A tryptophan, set on a helix between charged residues and a neighbouring strand, is the most distinctive residue of this site. The target is a SnoaL-like domain-containing protein from Sphingomonadaceae, and the binder is a nanobody. Structures and outcomes here are all computed, with each change judged by how a model rates the predicted interface rather than by experiment.

Target: MDLEKRALAADLLHEFCWRADSGAGTGIAELFTDDATVATPHFRLAGREQIDAWFSERAKPGERTVRHLLSNLRFDEREDGTMEVTAYSMVTILLPTGEAARVAVGTSTDELVFEGGRALFARRQLDIAFEGRLPVDGGAA

Starting nanobody: EVQLVESGGGLVQTGDSLRLSCAASGSSVNTAAVAWFRQAPGKQRELVARVGASGSTNYADFAKVRFTISRDTAKQTVYLQMSSLRPEDTAVYYCAVDDYGGVYWGQGTQVTVSS

Structure prediction before any mutation:
Amino acid sequence: MDLEKRALAADLLHEFCWRADSGAGTGIAELFTDDATVATPHFRLAGREQIDAWFSERAKPGERTVRHLLSNLRFDEREDGTMEVTAYSMVTILLPTGEAARVAVGTSTDELVFEGGRALFARRQLDIAFEGRLPVDGGAA
Amino acid sequence: EVQLVESGGGLVQTGDSLRLSCAASGSSVNTAAVAWFRQAPGKQRELVARVGASGSTNYADFAKVRFTISRDTAKQTVYLQMSSLRPEDTAVYYCAVDDYGGVYWGQGTQVTVSS
């Protein structure tokens, strides 16, 4: 296992989450190859333009709080130098009303390529194991 | 829960135009990101066009010239204007609304383009 590639891979997955959480998804498509794909059980996005279209402007700034938490990363370097990364994800989305957060727990399976000292997504498969709601209270600190 | 009403599908001939409409109950299509997807038999849903929450538009390559997505805030409706229709445009067209707490799908509207 190439430790530098592993670090770049983890950084890539974390950067996706940061861009998704810290804004309306601006710049997420830059993390993908030109012909990359994203698939869910419900639809498929093909190419960087569709990925940008889907992930940008999903909400106006400040309309929701989103947190992507990743765990249990497994790294598998292939013979051709690409890498498969599998992770468990927990995504929470809280609207400004503050009543209850939507929670989705799932698995991502990603194929990464390494170009110019960077890792890029060539393929992301996003599956949901279960969904739910989490009551959110104002707590005393 | 958001309920979506797609309308405007039908049987048309090659070269015809058709306008699809998407309205959502319980949410505002005026502020949400709204996309049209289509699904031909045996295929996965593919993106056709999207209008973002702040109004920018994006199109799949096959749609860039012939299709236009637009938002009518007065009618709280998102439209897909399709022109120069071809038999390969035959599919079920779905509206998808990305609204607080989830992405919601309608039941779809059938578009059939005959030669």

Numbering runs sequentially along each chain, not by an antibody scheme, and mutations always belong to the binder.

At the start, the binder's framework residues Phe37, Arg45 and Trp105 rest on target Phe43, while its Phe37, Arg50 and Val103 meet that tryptophan, Trp54. Of the binding loops, CDR2 hydrogen-bonds to target Glu57, and CDR3 reaches target Arg58, Leu95 and Arg102. This sequence is the current lead until a design outperforms it.

## Design 1: CDR1 and CDR3

What happens with Ser28 to Asn and Gly102 to Asp?

Prediction: The design outperforms the starting sequence in silico and becomes the current lead. Binder position 28 makes no lasting contact in either form. Gly102 only grazes target Arg102, whereas the aspartate lies against it and forms a salt bridge. That pairing of opposite charges probably helps, despite the nearby target Glu131, though the two mutations are not tested separately.

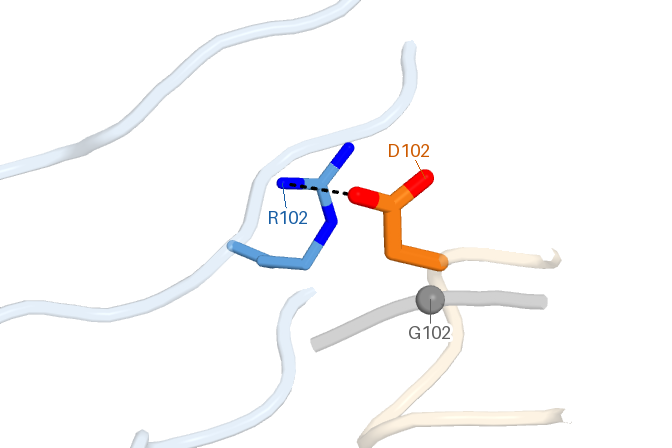
Gly102 to Asp beside target Arg102, with the old side chain gray, the new one orange and target residues blue. The close-ups each come from a single predicted structure, whose polar contacts are dashed; the text goes by what most predictions agree on, which may be fewer bonds.

## Design 2: CDR1 and CDR2

How do Ala35 to Val, Ala53 to Leu and Ser54 to Asp fare?

Prediction: Together they underperform the current lead in silico by a wide margin. Binder residues 53 and 54 both lose their hydrogen bonds to target Glu57, and the new aspartate puts a negative charge beside that glutamate, suggesting repulsion. Binder position 35 still only brushes target Trp54.

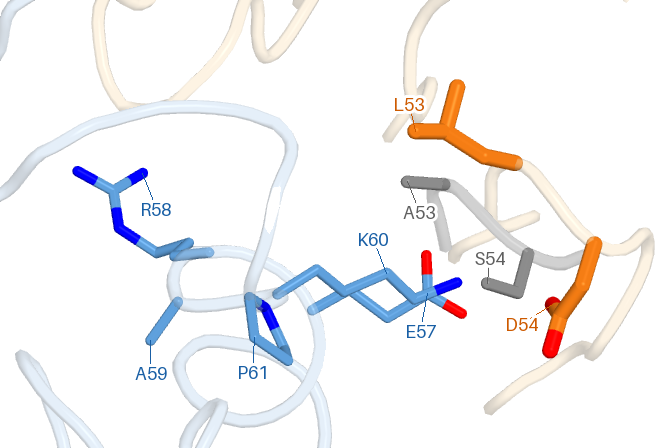
Ala53 to Leu and Ser54 to Asp, with target residues Glu57 through Pro61.

## Design 3: CDR2 and CDR3

What follows from Asn58 to Val, Tyr59 to Leu and Asp98 to Gly?

Prediction: This design underperforms in silico. The valine keeps the asparagine's contact with target Ala53, and the leucine loses a faint one with target Glu49. Glycine trades the salt bridge to target Arg58 for a backbone hydrogen bond. The missing charge may matter, but the pose also shifts, blurring the cause.

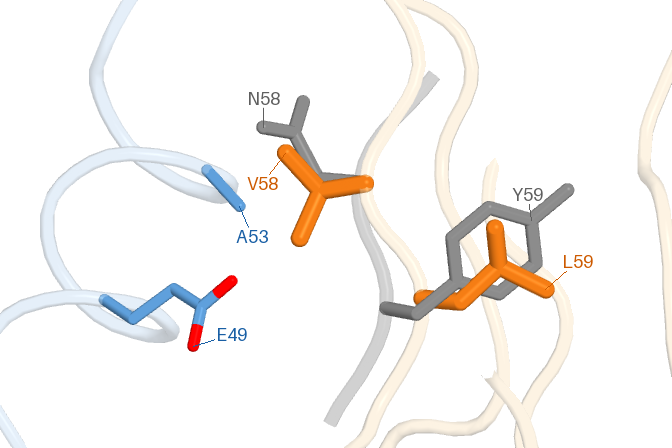
Asn58 to Val and Tyr59 to Leu, with target Glu49 and Ala53.

## Design 4: All three loops

What comes of Thr31 to Gly, Asn58 to Arg and Tyr100 to Gly?

Prediction: The trio outperforms the current lead in silico, and all three mutations carry forward. The binder's new Arg58 keeps contact with target Ala53 and adds a salt bridge to target Asp52. Gly100 gives up the tyrosine's packing on target Arg64, Ile93 and Pro96, but its backbone hydrogen-bonds to Arg64. Binder position 31 stays marginal. Either new bond could contribute.

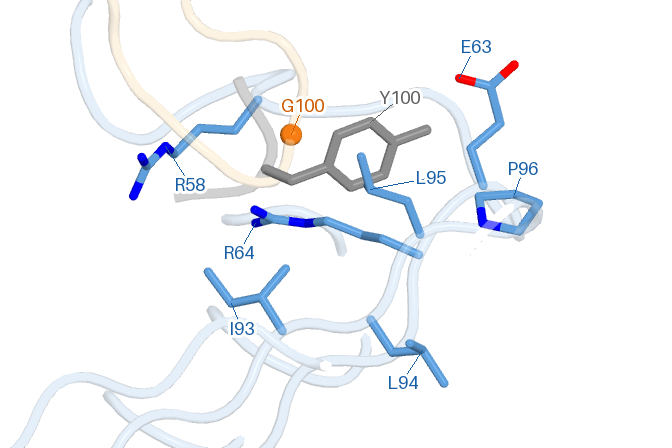
Tyr100 to Gly, with target Arg58, Glu63, Arg64 and Ile93 through Pro96.

## Design 5: CDR3

How does the loop take Asp98 to Glu, Gly100 to Ile and Asp102 to Ser?

Prediction: In silico, it underperforms heavily. The glutamate keeps the salt bridge to target Arg58. Isoleucine packs against target Ile93 and Arg102 but loses the backbone bond to Arg64. Serine replaces salt bridges to target Arg102 and Arg133 with a hydrogen bond to Glu131. Binder Asp99 picks up a bridge to target Arg102, apparently too little to compensate.

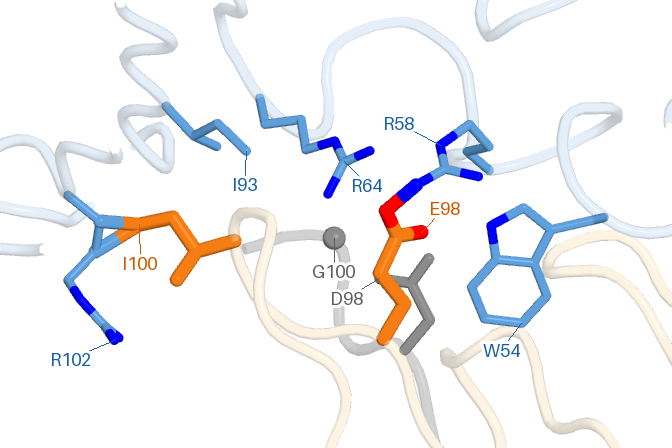
Gly100 to Ile and Asp98 to Glu near target Arg58, Arg64 and Ile93, with the old binder overlaid on the new pose.

## Design 6: CDR2 and CDR3

What about Gly52 to Ala, Asp99 to Asn and Gly101 to Val?

Prediction: This set outperforms in silico and becomes the current lead. Where glycine only skims target Ile93, Leu95 and Arg102, Val101 nestles against all three and makes a backbone hydrogen bond to Arg102. Ala52 settles against target Glu57, while Asn99 has no steady partner. Covering the two hydrophobic residues is a plausible benefit, though no mutation is isolated.

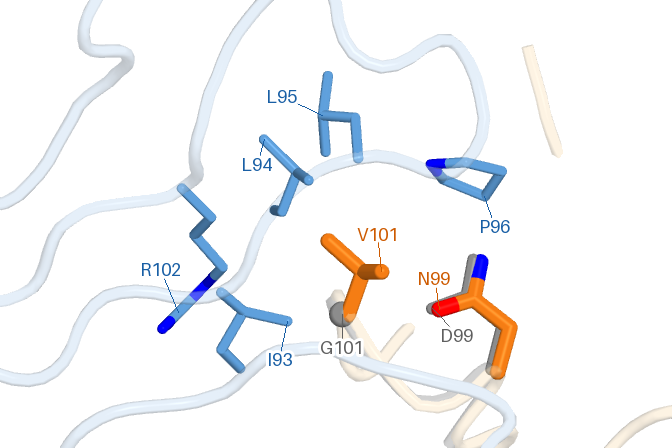
Gly101 to Val and Asp99 to Asn, with target Ile93 through Pro96 and Arg102.

## Design 7: CDR2 and CDR3

Where do Arg50 to Gln, Arg58 to Asn and Asp102 to Gln lead?

Prediction: The result underperforms the current lead sharply in silico. Gln50 still touches the target's helix but lacks the arginine's hydrogen bonds to the backbone of target Ala53, Ser56 and Glu57. Asn58 loses salt bridges to target Asp52 and Glu57, and Gln102 loses those to target Arg102 and Arg133. Neutral amides seem poor substitutes for these charges, at least collectively.

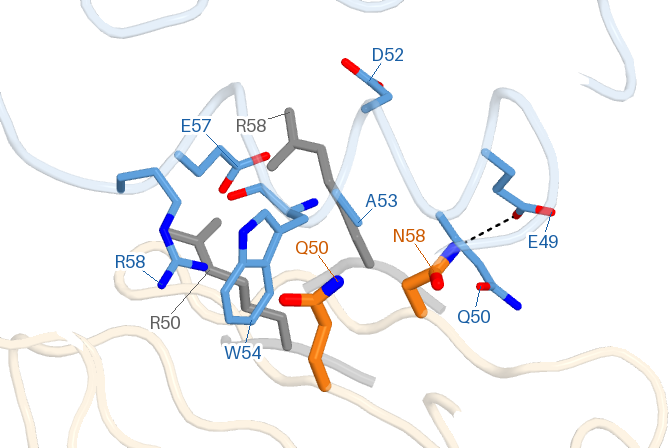
Arg50 to Gln and Arg58 to Asn, with target Asp52, Ala53, Trp54 and Glu57.

## Design 8: CDR1

What do Ala32 to Leu and Ala33 to Val do?

Prediction: The pair falls far behind, underperforming in silico. Neither alanine has a steady target contact, nor does the leucine, while the valine reaches target Arg58. Binder Leu47 and Arg50 both lose their packing on target Trp54, so the effect may be indirect.

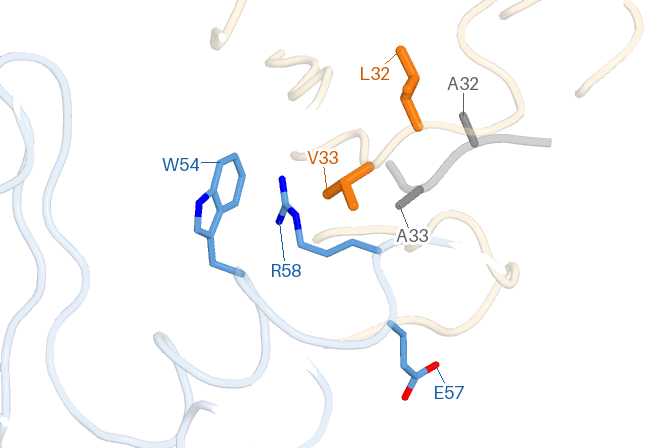
Ala33 to Val and Ala32 to Leu, with target Trp54, Glu57 and Arg58.

## Design 9: CDR1 and CDR2

And if Ala32 to Leu comes with Ala53 to Gly?

Prediction: This pairing underperforms in silico. Leu32 again finds no partner, the glycine loses a light touch on target Lys60, and binder Leu47 moves from target Trp54 to Gln50. Leu32 is common to both setbacks, but the contacts do little to explain them.

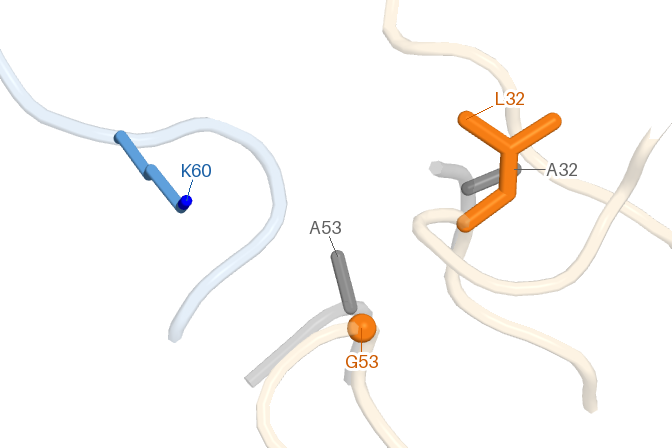
Ala32 to Leu and Ala53 to Gly, with target Lys60.

## Design 10: CDR2 and CDR3

How do Arg50 to Tyr, Tyr59 to Asn and Gly100 to Tyr compare?

Prediction: They underperform in silico, and by a lot. Tyr50 lies on target Trp54 but makes none of the arginine's backbone bonds, a likely cost. Asn59 remains at the fringe near target Glu49. Tyr100 keeps the bond to target Arg64 and adds contact with target Arg58, so that bond alone does not secure the outcome.

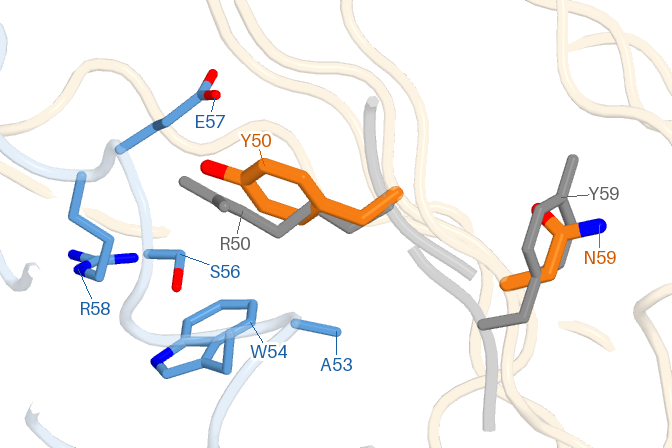
Arg50 to Tyr and Tyr59 to Asn, with target Ala53, Trp54, Ser56, Glu57 and Arg58.

## Design 11: All three loops

What is the effect of Ala33 to Gly, Ser56 to Gln and Gly100 to Ser?

Prediction: The design roughly matches the current lead in silico and is not kept. Ser100 retains the bond to target Arg64 and adds hydrogen bonds to target Glu63 and the backbone of target Arg58. Gln56 rests on target Glu57 instead of hydrogen-bonding to it, and binder position 33 stays out of contact. Gains and losses may cancel.

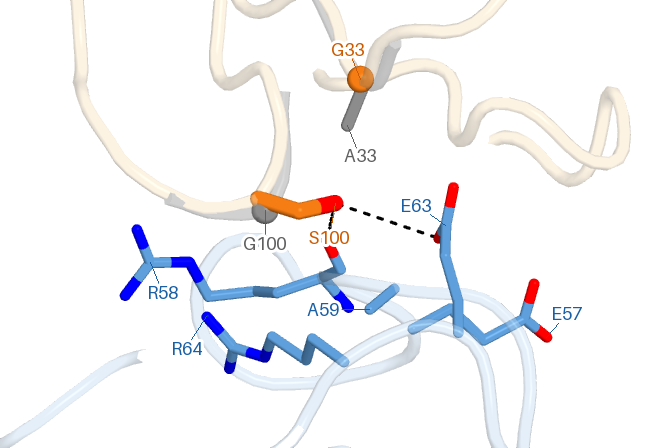
Gly100 to Ser and Ala33 to Gly, with target Arg58, Glu63 and Arg64.

## Design 12: CDR2 and CDR3

What happens with Tyr59 to His, Val101 to Ile and Val103 to Gln?

Prediction: A large drop follows, with the design underperforming in silico. It cannot be placed reliably on the target, so its contacts are unknown. In the current lead, Tyr59 grazes target Glu49, Val101 covers target Ile93 and Leu95, and Val103 meets target Trp54. Crowding or added polarity there is only a guess.

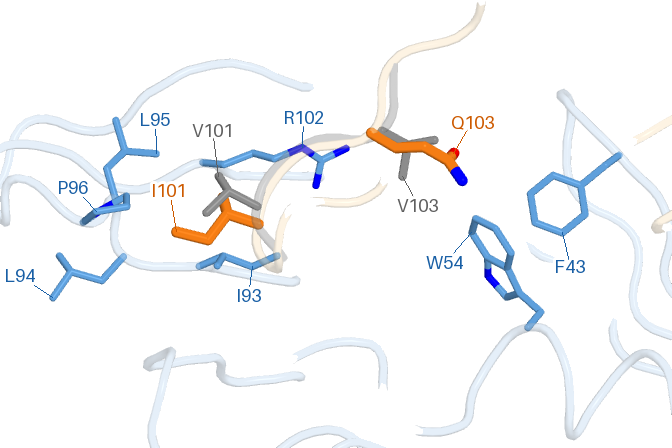
Val101 to Ile and Val103 to Gln near target Trp54, Ile93 and Leu95, overlaid on the earlier pose.

## Design 13: CDR1 and CDR2

How do Ala35 to Ile, Ser54 to Asn and Arg58 to Tyr turn out?

Prediction: In silico, the combination underperforms severely. Ile35 gains contact with target Trp54 while binder Leu47 loses it. Asn54 drops the hydrogen bond to target Glu57. Tyr58 spreads over target Glu49, Gln50 and Ala53 but cannot form salt bridges. New packing seems not to repay the lost polar bonds.

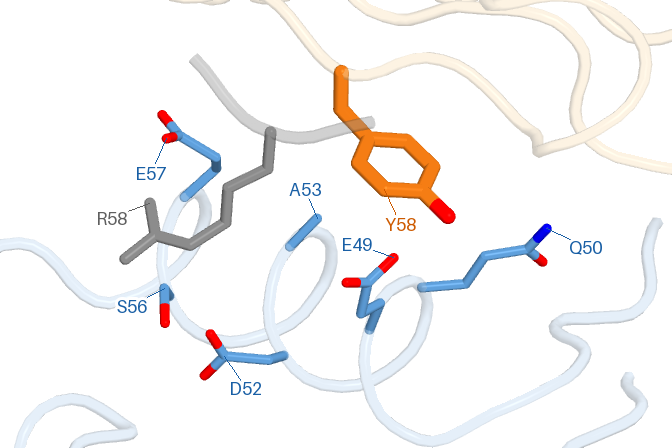
Arg58 to Tyr, with target Glu49, Gln50, Asp52, Ala53 and Glu57.

## Design 14: CDR1 and CDR3

What if Ala33 to Val accompanies Val103 to Ala?

Prediction: The pair runs about level in silico, so the current lead stays. Val33 gains contact with target Arg58, Ala103 lets go of target Trp54, and the pose shifts, giving CDR2 new contacts with target Arg58 and Ala59. Val33 can therefore be tolerated, which adds suspicion to Leu32 in design 8.

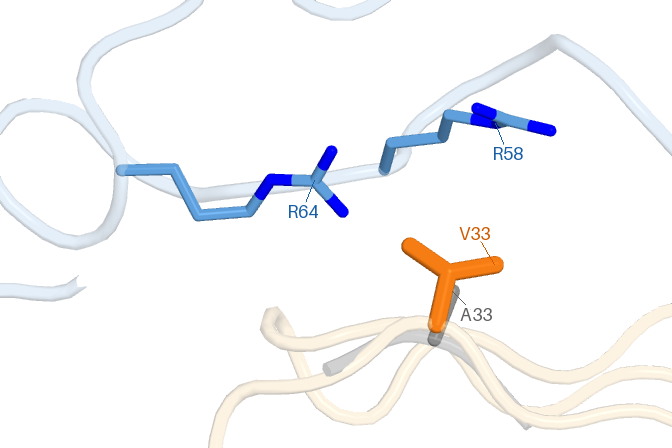
Ala33 to Val near target Arg58 and Arg64, with the old binder overlaid on the new pose.

## Design 15: CDR2 and CDR3

What results from Arg50 to Ser and Gly100 to Tyr?

Prediction: The design underperforms greatly in silico. The short serine bonds to the backbone of target Ala53 but not Ser56 or Glu57. Tyr100 exchanges the bond to target Arg64 for packing on Ile93, and binder Val101 and Asp102 lose their bonds to target Arg102. Either mutation could be responsible.

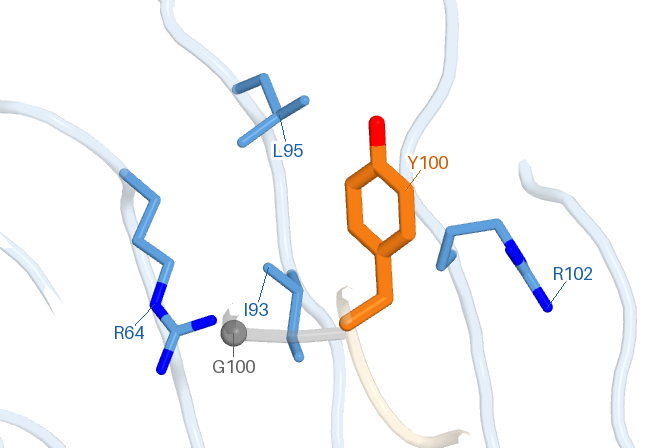
Gly100 to Tyr near target Arg64, Ile93, Leu95 and Arg102, with the old binder overlaid on the new pose.

## Design 16: CDR3

How do Val101 to Trp and Asp102 to Gly fare?

Prediction: These mutations underperform the current lead in silico. The tryptophan reaches target Leu95, Arg102 and Arg133, but loses the valine's contact with Ile93 and its backbone bond. Glycine removes the salt bridges to both arginines, a loss that the larger ring apparently does not offset.

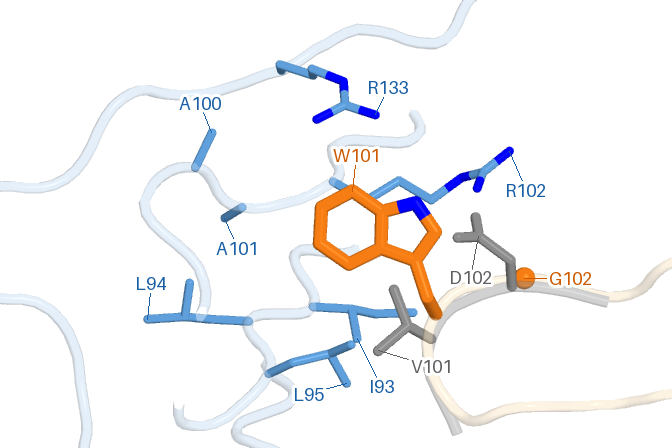
Val101 to Trp and Asp102 to Gly, with target Ile93, Leu95, Arg102 and Arg133.

## Design 17: CDR2 and CDR3

What comes of Tyr59 to Arg and Val103 to Ser?

Prediction: The pair underperforms steeply in silico. Arg59, like the tyrosine, hardly reaches target Glu49. Ser103 only skims target Trp54, and binder Leu47 loses that residue too. Since Ala103 is tolerated in design 14, lost bulk alone is an unlikely explanation. The serine's polarity or the missing tyrosine may matter more.

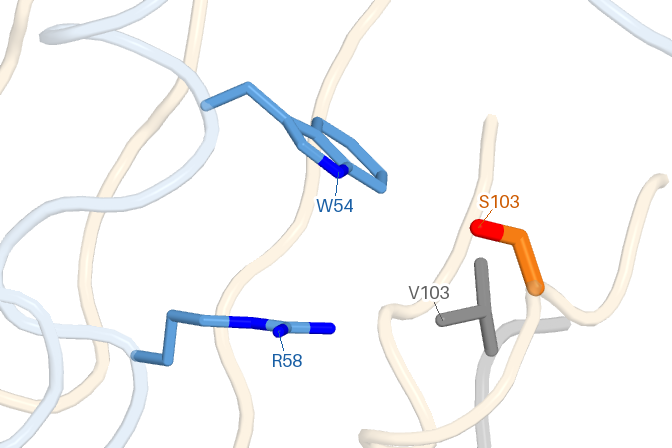
Val103 to Ser, with target Trp54 and Arg58.

## Design 18: CDR2

What do Ala52 to Asn and Ser54 to Tyr bring?

Prediction: They underperform by a large margin in silico, and no trustworthy pose emerges. In the current lead, Ala52 rests on target Glu57 and Ser54 hydrogen-bonds to it. Larger side chains may not fit there, though no contacts are available to confirm this.

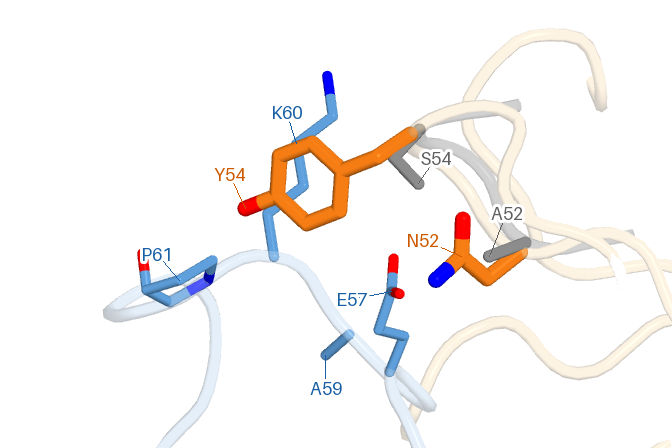
Ser54 to Tyr and Ala52 to Asn near target Glu57, Ala59, Lys60 and Pro61, overlaid on the earlier pose.

## What the target wants

The best overall is design 6, which far outperforms the start in silico and has a confidently predicted interface. It carries Asn28, Gly31, Ala52, Arg58, Asn99, Gly100, Val101 and Asp102.

Final nanobody: EVQLVESGGGLVQTGDSLRLSCAASGSNVNGAAVAWFRQAPGKQRELVARVAASGSTRYADFAKVRFTISRDTAKQTVYLQMSSLRPEDTAVYYCAVDNGVDVYWGQGTQVTVSS

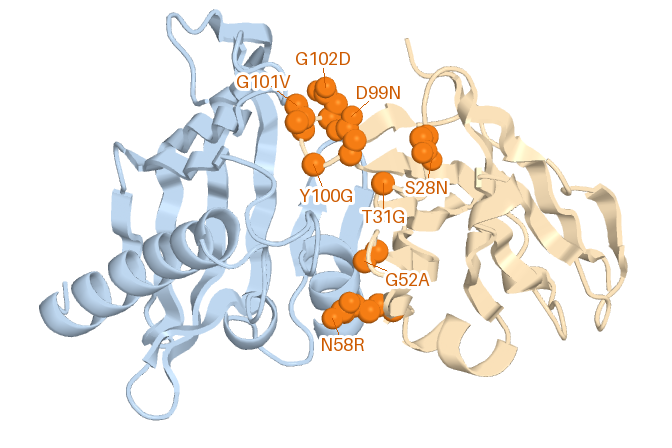
The whole final complex, target pale blue and binder pale orange, with side chains that differ from the start as orange spheres.

The predictions favor hydrophobic cover for target Phe43 and Trp54, supplied by binder Phe37, Leu47, Val103 and Trp105, and a compact valine at binder position 101 against target Ile93 and Leu95.

Around these patches they favor matched polar groups. Binder Arg50 bonds to the target backbone, binder Arg58 pairs with target Asp52 and Glu57, and small Ala52 and Ser54 sit against that same glutamate. On CDR3, Asp98 meets target Arg58, Asp102 meets target Arg102 and Arg133, and glycine or serine at position 100 bonds to target Arg64.

Because mutations come in groups, the cautions are inferences. The predictions disfavor removing those charges, placing an acid beside target Glu57, or adding bulk at binder positions 32, 35, 54 and 100. They also favor keeping binder Tyr59, since every design replacing it underperforms in silico, although it scarcely contacts the target.